Mutating an antibody against an Escherichia fimbrial protein

The target fimbrial protein: MLSKKNAIIPTTGISEYAFWCIIELCSVRSDKVIKALYEYMVLKHSRNVSCNNNGVSNGYFGCCLAKVEHVIRIVEELLSHHNGAAKKEDLAVIEK

The starting antibody Fv, numbered sequentially along each chain: VH: EVQLVESGGGLVKPGGSLKLSCAASGFSFDIYYMSWVRQTPEKRLEWVAMINGYSKTTYYPDSVKGRFTISRDNAKNTLYLQMSSLRSEDTAMYYCARSNGLFALGYWGQGTLVTVSA VL: DIQMTQSPASQSASLGESVTITCLASQTIYSFVAWYQQKPGKSPQLLIYAASNLADGVPSRFSGSGSGTKFSFKISSLQAEDFVSYYCQQHYESPTTFGGGTKLEIK

The predicted pose of the binder on its target:
Amino acid sequence: MLSKKNAIIPTTGISEYAFWCIIELCSVRSDKVIKALYEYMVLKHSRNVSCNNNGVSNGYFGCCLAKVEHVIRIVEELLSHHNGAAKKEDLAVIEK
Amino acid sequence: EVQLVESGGGLVKPGGSLKLSCAASGFSFDIYYMSWVRQTPEKRLEWVAMINGYSKTTYYPDSVKGRFTISRDNAKNTLYLQMSSLRSEDTAMYYCARSNGLFALGYWGQGTLVTVSA
Amino acid sequence: DIQMTQSPASQSASLGESVTITCLASQTIYSFVAWYQQKPGKSPQLLIYAASNLADGVPSRFSGSGSGTKFSFKISSLQAEDFVSYYCQQHYESPTTFGGGTKLEIK
Repeated sequence: MLSKKNAIIPTTGISEYAFWCIIELCSVRSDKVIKALYEYMVLKHSRNVSCNNNGVSNGYFGCCLAKVEHVIRIVEELLSHHNGAAKKEDLAVIEK
Repeated sequence: EVQLVESGGGLVKPGGSLKLSCAASGFSFDIYYMSWVRQTPEKRLEWVAMINGYSKTTYYPDSVKGRFTISRDNAKNTLYLQMSSLRSEDTAMYYCARSNGLFALGYWGQGTLVTVSA
Repeated sequence: DIQMTQSPASQSASLGESVTITCLASQTIYSFVAWYQQKPGKSPQLLIYAASNLADGVPSRFSGSGSGTKFSFKISSLQAEDFVSYYCQQHYESPTTFGGGTKLEIK
């Protein structure tokens, strides 16, 4: 089920705060792959550069990125259903 | 292995200043939110500062805002806490801590003692 | 600020028993509570985050539960090394705040 428009969380170019909100929702725990995901999603490095810089195989990165993207899509569905106001507000509170 | 080592604590008079350092190793220091947490002689834990990985944003409770400044040098893998206008209630063990996520603190140093006494 | 009221402040128990420690938040924090262990002379160590998730390497005898304003931390089958201090923390909003602590003493 697709979310309504205007509630799209991009996979790259996200804020550092949003990145850590997403990682907290995922089961990704490896320091190397978290750093690679950070370079890809926050710093907008290419996938190849992000993997190579951190010694992460492209296949393993792909599996972890798929988990991250799945979480993002579920969060988008939830925000779309609730007008974006009621979900994980707790994930934004640290920025207050 | 994640290691955090604090230094710079000592005895200081009220109104004085100190700068604490925390040397980090064993992880990708530059991407993690880092915090200072203090433990008073009464064993209360109080969070006193946080900084993001890019050093763009700092966070403080009202009790230290304007007196304490957190900073980091990502090239040196070092976190700092500049403390000024120190008061007797600032006496505590000061811990450097790395977030396990946003505010849960997964790794702590051994602490450095700050004593503020006339 | 969100106040965390932790109880009891101290508790005695015997090896092999189970104990439960509670934290009450002054407002809803959903499930954003963490639990820490602190041995004498050492820094705190994270045991549980997000109310019920065990941190890596933490033995399964430790558990957490709760949501909203009331949270519980349980140690089953107490071992000698468990007779130390424990703290809760709300990690829902700034400033993040800690409970007053619970000292667990062997009978």

All structures and binding effects here are predictions, obtained by scoring modelled interfaces rather than by measurement.

Step 1. What follows from changing G to Y at heavy position 101, in CDR-H3?

Result: The mutation is expected to enhance affinity and enters the parent sequence, the best design so far. The tyrosine only grazes target E24, as the glycine did, so its own contacts do not explain the gain. Heavy F103 takes over from heavy L102 against target Y17, suggesting that replacing a flexible glycine settles the loop differently.

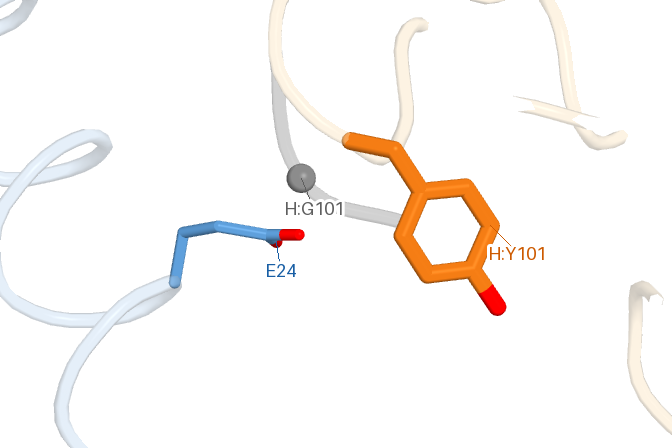
G to Y at heavy 101 beside target E24, with the old side chain gray, the new one orange and target residues blue. Only one of the repeated predictions is pictured each time, with dashes for its possible hydrogen bonds; the discussion ignores those that don't recur across predictions.

Step 2. How does the design fare with N to R at heavy 100 and F to R at light 32?

Result: It is predicted to bind better, and both mutations are kept. Neither old residue had a lasting target contact. Now heavy R100 lies against target W20, and light R32, in CDR-L1, forms a salt bridge with target E24. Arginine suits both aromatic and acidic partners, though this step cannot divide the credit.

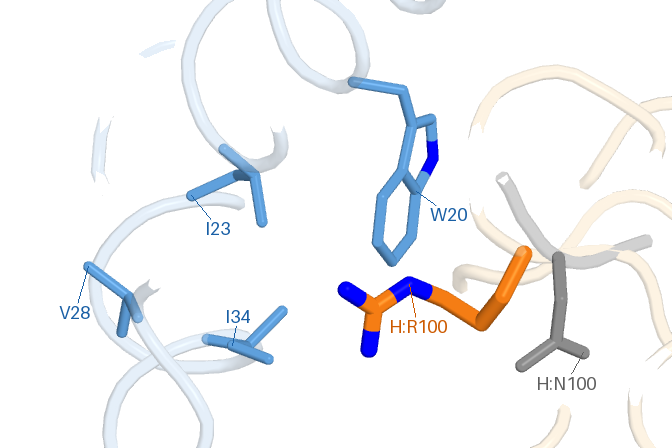
N to R at heavy 100, with target W20, I23, V28 and I34.

Step 3. What does L to P at heavy 102 do?

Result: Proline is predicted to be tolerated, with no real change, so the parent sequence stands. The leucine covered target W20, C21 and E24, whereas proline rests on target Y17. Heavy R100 trades target W20 for a salt bridge with E24, and hydrogen bonds are both lost and gained elsewhere. These exchanges appear to cancel.

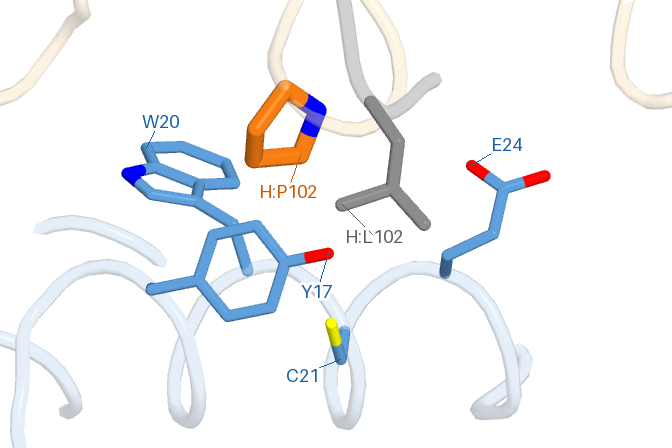
L to P at heavy 102, with target Y17, W20, C21 and E24.

Step 4. What happens with D to E at heavy 30, Y to W at heavy 33 and L to W at heavy 102?

Result: The combination is far inferior by the score and is dropped. Heavy E30 keeps the negative charge but loses the salt bridge to target K35. Both tryptophans meet target Y17, and neither retains its predecessor's contact with target W20. Heavy N52 also lets go of target E16. The larger side chains may fit poorly, but none can be blamed individually.

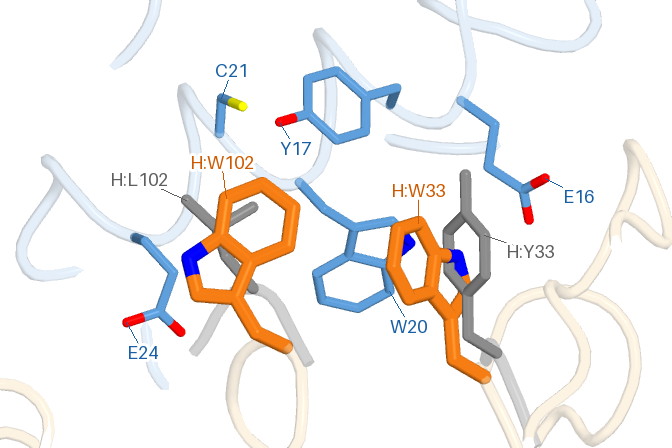
L to W at heavy 102 and Y to W at heavy 33, with target E16, Y17, W20, C21 and E24.

Step 5. What is the effect of F to Q at heavy 27, Y to W at heavy 32 and R to Q at heavy 100?

Result: These mutations are expected to reduce affinity and are left behind. Position 27 stays at the fringe of the interface. Heavy W32 touches target W20, D31 and I34, but lacks the hydroxyl with which tyrosine can hydrogen-bond to target D31. Heavy Q100 loses target W20, and backbone hydrogen bonds from heavy S28, I31 and Y54 disappear. A new salt bridge from heavy R98 to target D31 apparently cannot compensate.

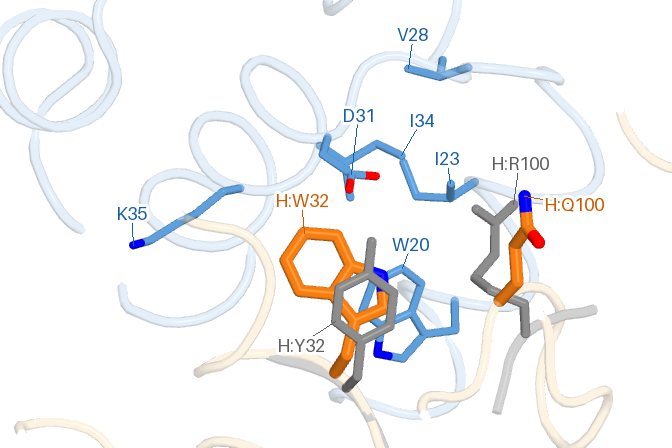
Y to W at heavy 32 and R to Q at heavy 100, with target W20, V28, D31 and I34.

Step 6. How do S to T at heavy 28, Y to H at heavy 32 and R to D at heavy 100 compare with the parent sequence?

Result: The variant is predicted to bind far worse and is discarded. Heavy T28 and H32 still touch the target, but neither keeps the hydrogen bonding to target D31. Heavy D100 leaves target W20, and the salt bridge from light R32 to target E24 breaks. Weakened polar anchoring in both places plausibly accounts for the drop.

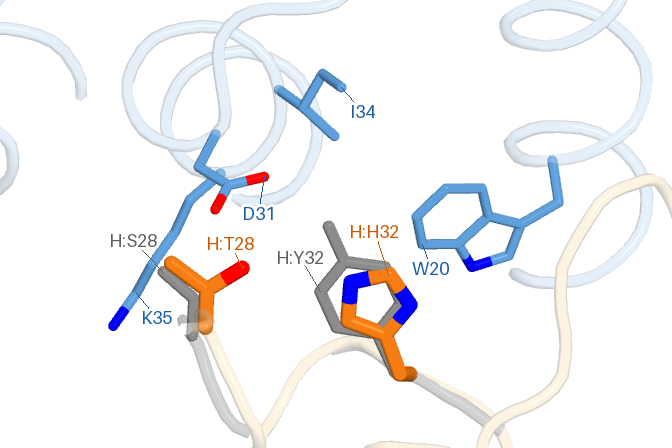
S to T at heavy 28 and Y to H at heavy 32, with target W20, D31, I34 and K35.

Step 7. What comes of F to D at heavy 103?

Result: This single mutation is predicted to be severely damaging, so F103 stays. The phenylalanine lay against target Y17; with aspartate, the complex cannot be modelled reliably. A small charged group is probably a poor substitute for a ring that meets the target and may also support the loop.

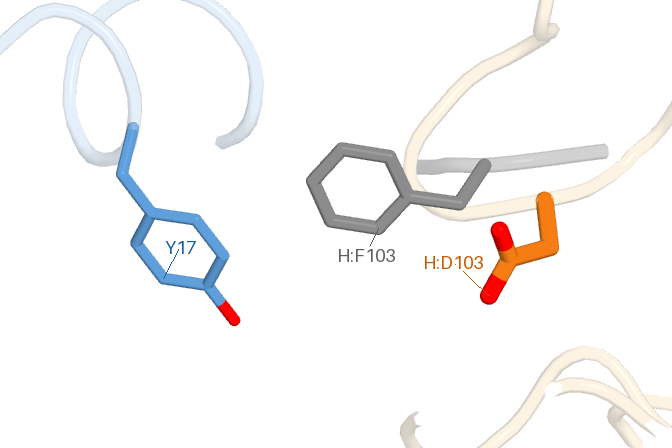
F to D at heavy 103, with target Y17.

Step 8. And if F to D at heavy 103 comes with L to P at heavy 102 and S to T at light 94?

Result: Predicted binding is again far worse, and nothing is kept. Heavy P102 touches target Y17 and C21, but heavy D103 has no lasting partner, nor does either residue at light 94. Since proline alone was tolerated and aspartate alone was damaging, the aspartate is the likely cause.

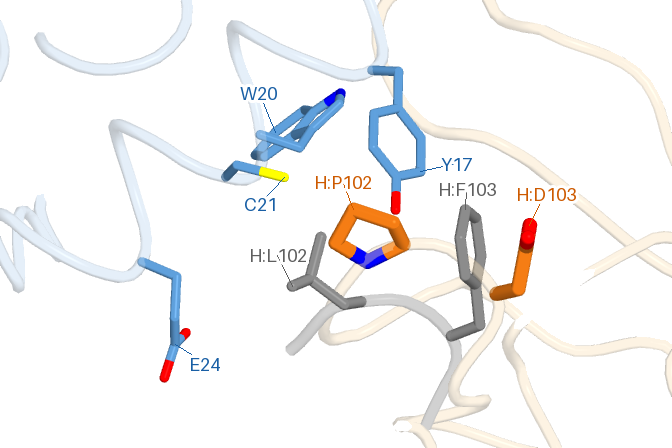
L to P at heavy 102 and F to D at heavy 103, with target Y17, W20, C21 and E24.

Step 9. What does Y to H at heavy 54, in CDR-H2, change?

Result: The score is about level, and the parent sequence remains. Histidine keeps the backbone hydrogen bond to target E16 and the contact with target L43, while giving up target Y38. A smaller ring seems sufficient here.

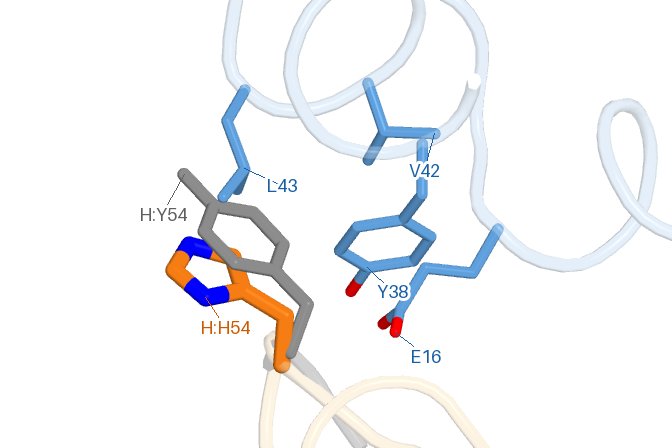
Y to H at heavy 54, with target E16, Y38, V42 and L43.

Step 10. What about S to W at heavy 28, T to Y at heavy 57 and L to H at heavy 102?

Result: A large reduction in affinity is expected, and the set is rejected. No dependable complex emerges, so the new contacts are unknown. Heavy T57 had no regular partner, but S28 hydrogen-bonded to target D31 and L102 covered target W20, C21 and E24. Bulk at 28 or polarity at 102 could be responsible.

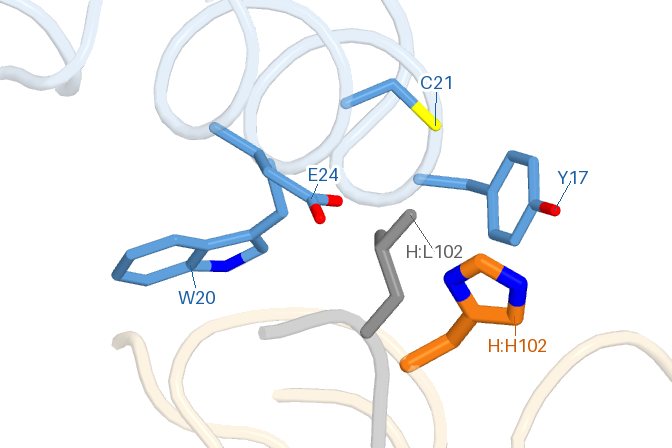
L to H at heavy 102, with target Y17, W20, C21 and E24.

Step 11. How does Y to H at heavy 54 fare alongside N to G at heavy 52 and E to T at light 93?

Result: Together they are predicted to be advantageous, and all three join the parent sequence. Glycine gives up the asparagine's hydrogen bond to target E16, but heavy S55 moves against that residue, perhaps using the freed space. Heavy H54 now retains the tyrosine's contacts with target E16, Y38 and L43. Light 93 has no steady contact before or after. In CDR-H3, heavy Y101 gains target I23, L102 loses target E24, and R100 leaves target W20 to sit near the like-charged target R29. Histidine alone was neutral, so the gain probably needs at least one of the other mutations.

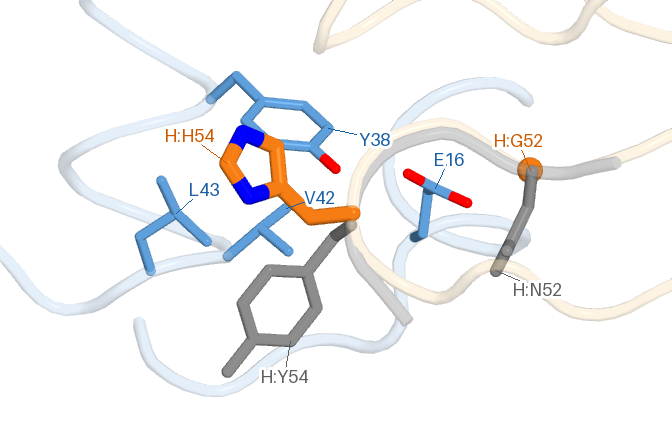
Y to H at heavy 54 and N to G at heavy 52, with target E16, Y38, V42 and L43.

Step 12. What happens with R to Y at light 32?

Result: The design is far inferior by the score, so arginine is retained. Tyrosine cannot form the salt bridge with target E24 and finds no other partner. The antibody shifts, and heavy S55, Y101 and L102 lose target E16, I23 and W20, respectively. This suggests that the charge pair helps position the whole interface.

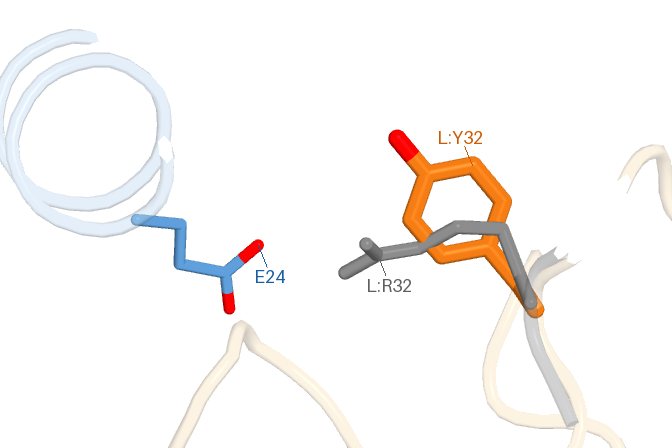
R to Y at light 32, with target E24.

Step 13. What is the outcome of S to R at heavy 28, D to N at heavy 30 and R to L at heavy 100?

Result: The variant is predicted to bind much worse and is set aside. Its placement on the target is uncertain. Leucine would relieve the like-charge pairing with target R29, but the other mutations remove the serine that bonds to target D31 and the charge that pairs with target K35. Heavy R28 might also repel that lysine.

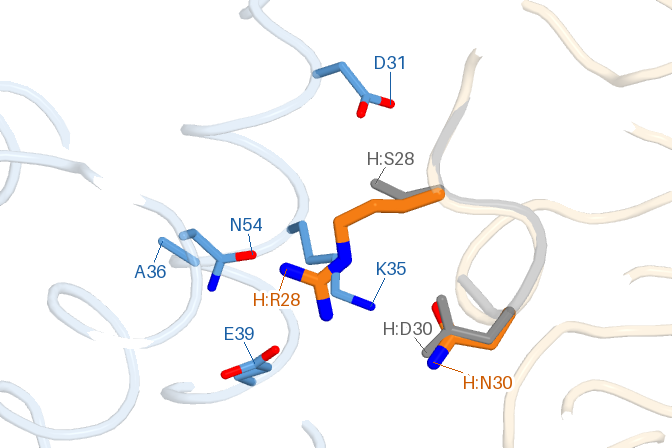
S to R at heavy 28 and D to N at heavy 30, laid onto the parent sequence's pose, with target D31 and K35.

Step 14. How does the design respond to Y to N at heavy 32 and Y to R at heavy 33?

Result: The pair is expected to reduce affinity and is not adopted. Heavy N32 still touches target W20 but makes no hydrogen bond to target D31. Heavy Y33 spanned target E16, Y17 and W20 and hydrogen-bonded to the Y17 backbone, whereas arginine merely brushes Y17. Tyrosine's combination of ring and hydroxyl seems better suited to this surface.

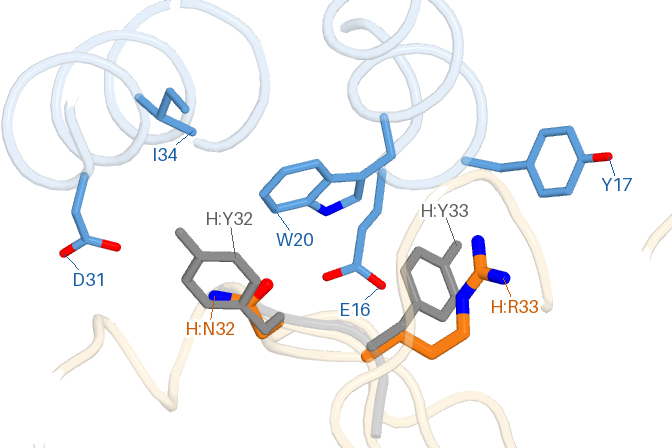
Y to R at heavy 33 and Y to N at heavy 32, with target E16, Y17, W20 and D31.

Step 15. What follows from D to N at heavy 30, I to M at heavy 31 and L to E at heavy 102?

Result: The set is predicted to be highly damaging, and the parent sequence is unchanged. No trustworthy complex is obtained. Heavy D30 paired with target K35, I31 nestled among target W20, I34, K35 and Y38, and L102 lay against target Y17 and W20. Losing the salt bridge, reshaping the isoleucine's contact and placing a charge against aromatic rings could each contribute.

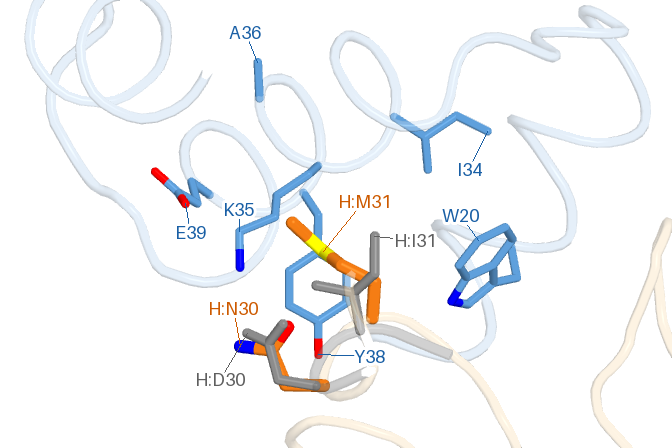
I to M at heavy 31 and D to N at heavy 30, laid onto the parent sequence's pose, with target W20, I34, K35 and Y38.

The best design comes from step 11 and is predicted to bind far better than the start, with a confidently modelled interface. It carries heavy G52, H54, R100 and Y101 and light R32 and T93.

Its sequence: VH: EVQLVESGGGLVKPGGSLKLSCAASGFSFDIYYMSWVRQTPEKRLEWVAMIGGHSKTTYYPDSVKGRFTISRDNAKNTLYLQMSSLRSEDTAMYYCARSRYLFALGYWGQGTLVTVSA VL: DIQMTQSPASQSASLGESVTITCLASQTIYSRVAWYQQKPGKSPQLLIYAASNLADGVPSRFSGSGSGTKFSFKISSLQAEDFVSYYCQQHYTSPTTFGGGTKLEIK

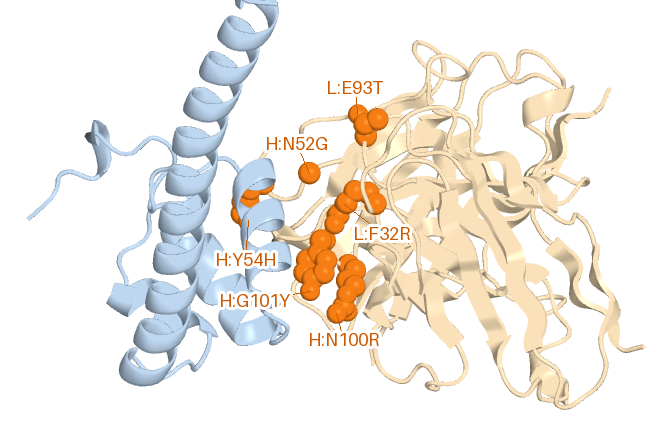
The final complex, with the target pale blue, the binder pale orange and side chains that differ from the start as orange spheres.

The predictions favor covering the target's helical surface around Y17, W20, I34 and Y38 with hydrophobic and aromatic side chains: isoleucine at heavy 31, tyrosines at heavy 32, 33 and 101, leucine or proline at heavy 102, and phenylalanine at heavy 103. Heavy 54 accepts tyrosine or histidine, with CDR-H2 hydrogen-bonding to target E16.

Around that patch, they favor matched polar partners: light R32 for target E24, heavy D30 for target K35, light D56 for target R29, and heavy S28 and Y32 for target D31. The clearest things to avoid are aspartate at heavy 103 and exchanging light R32 for tyrosine. Disturbing the CDR-H1 contacts, or placing a bulky or charged residue at heavy 102, also looks unfavorable, although that evidence comes only from combined mutations.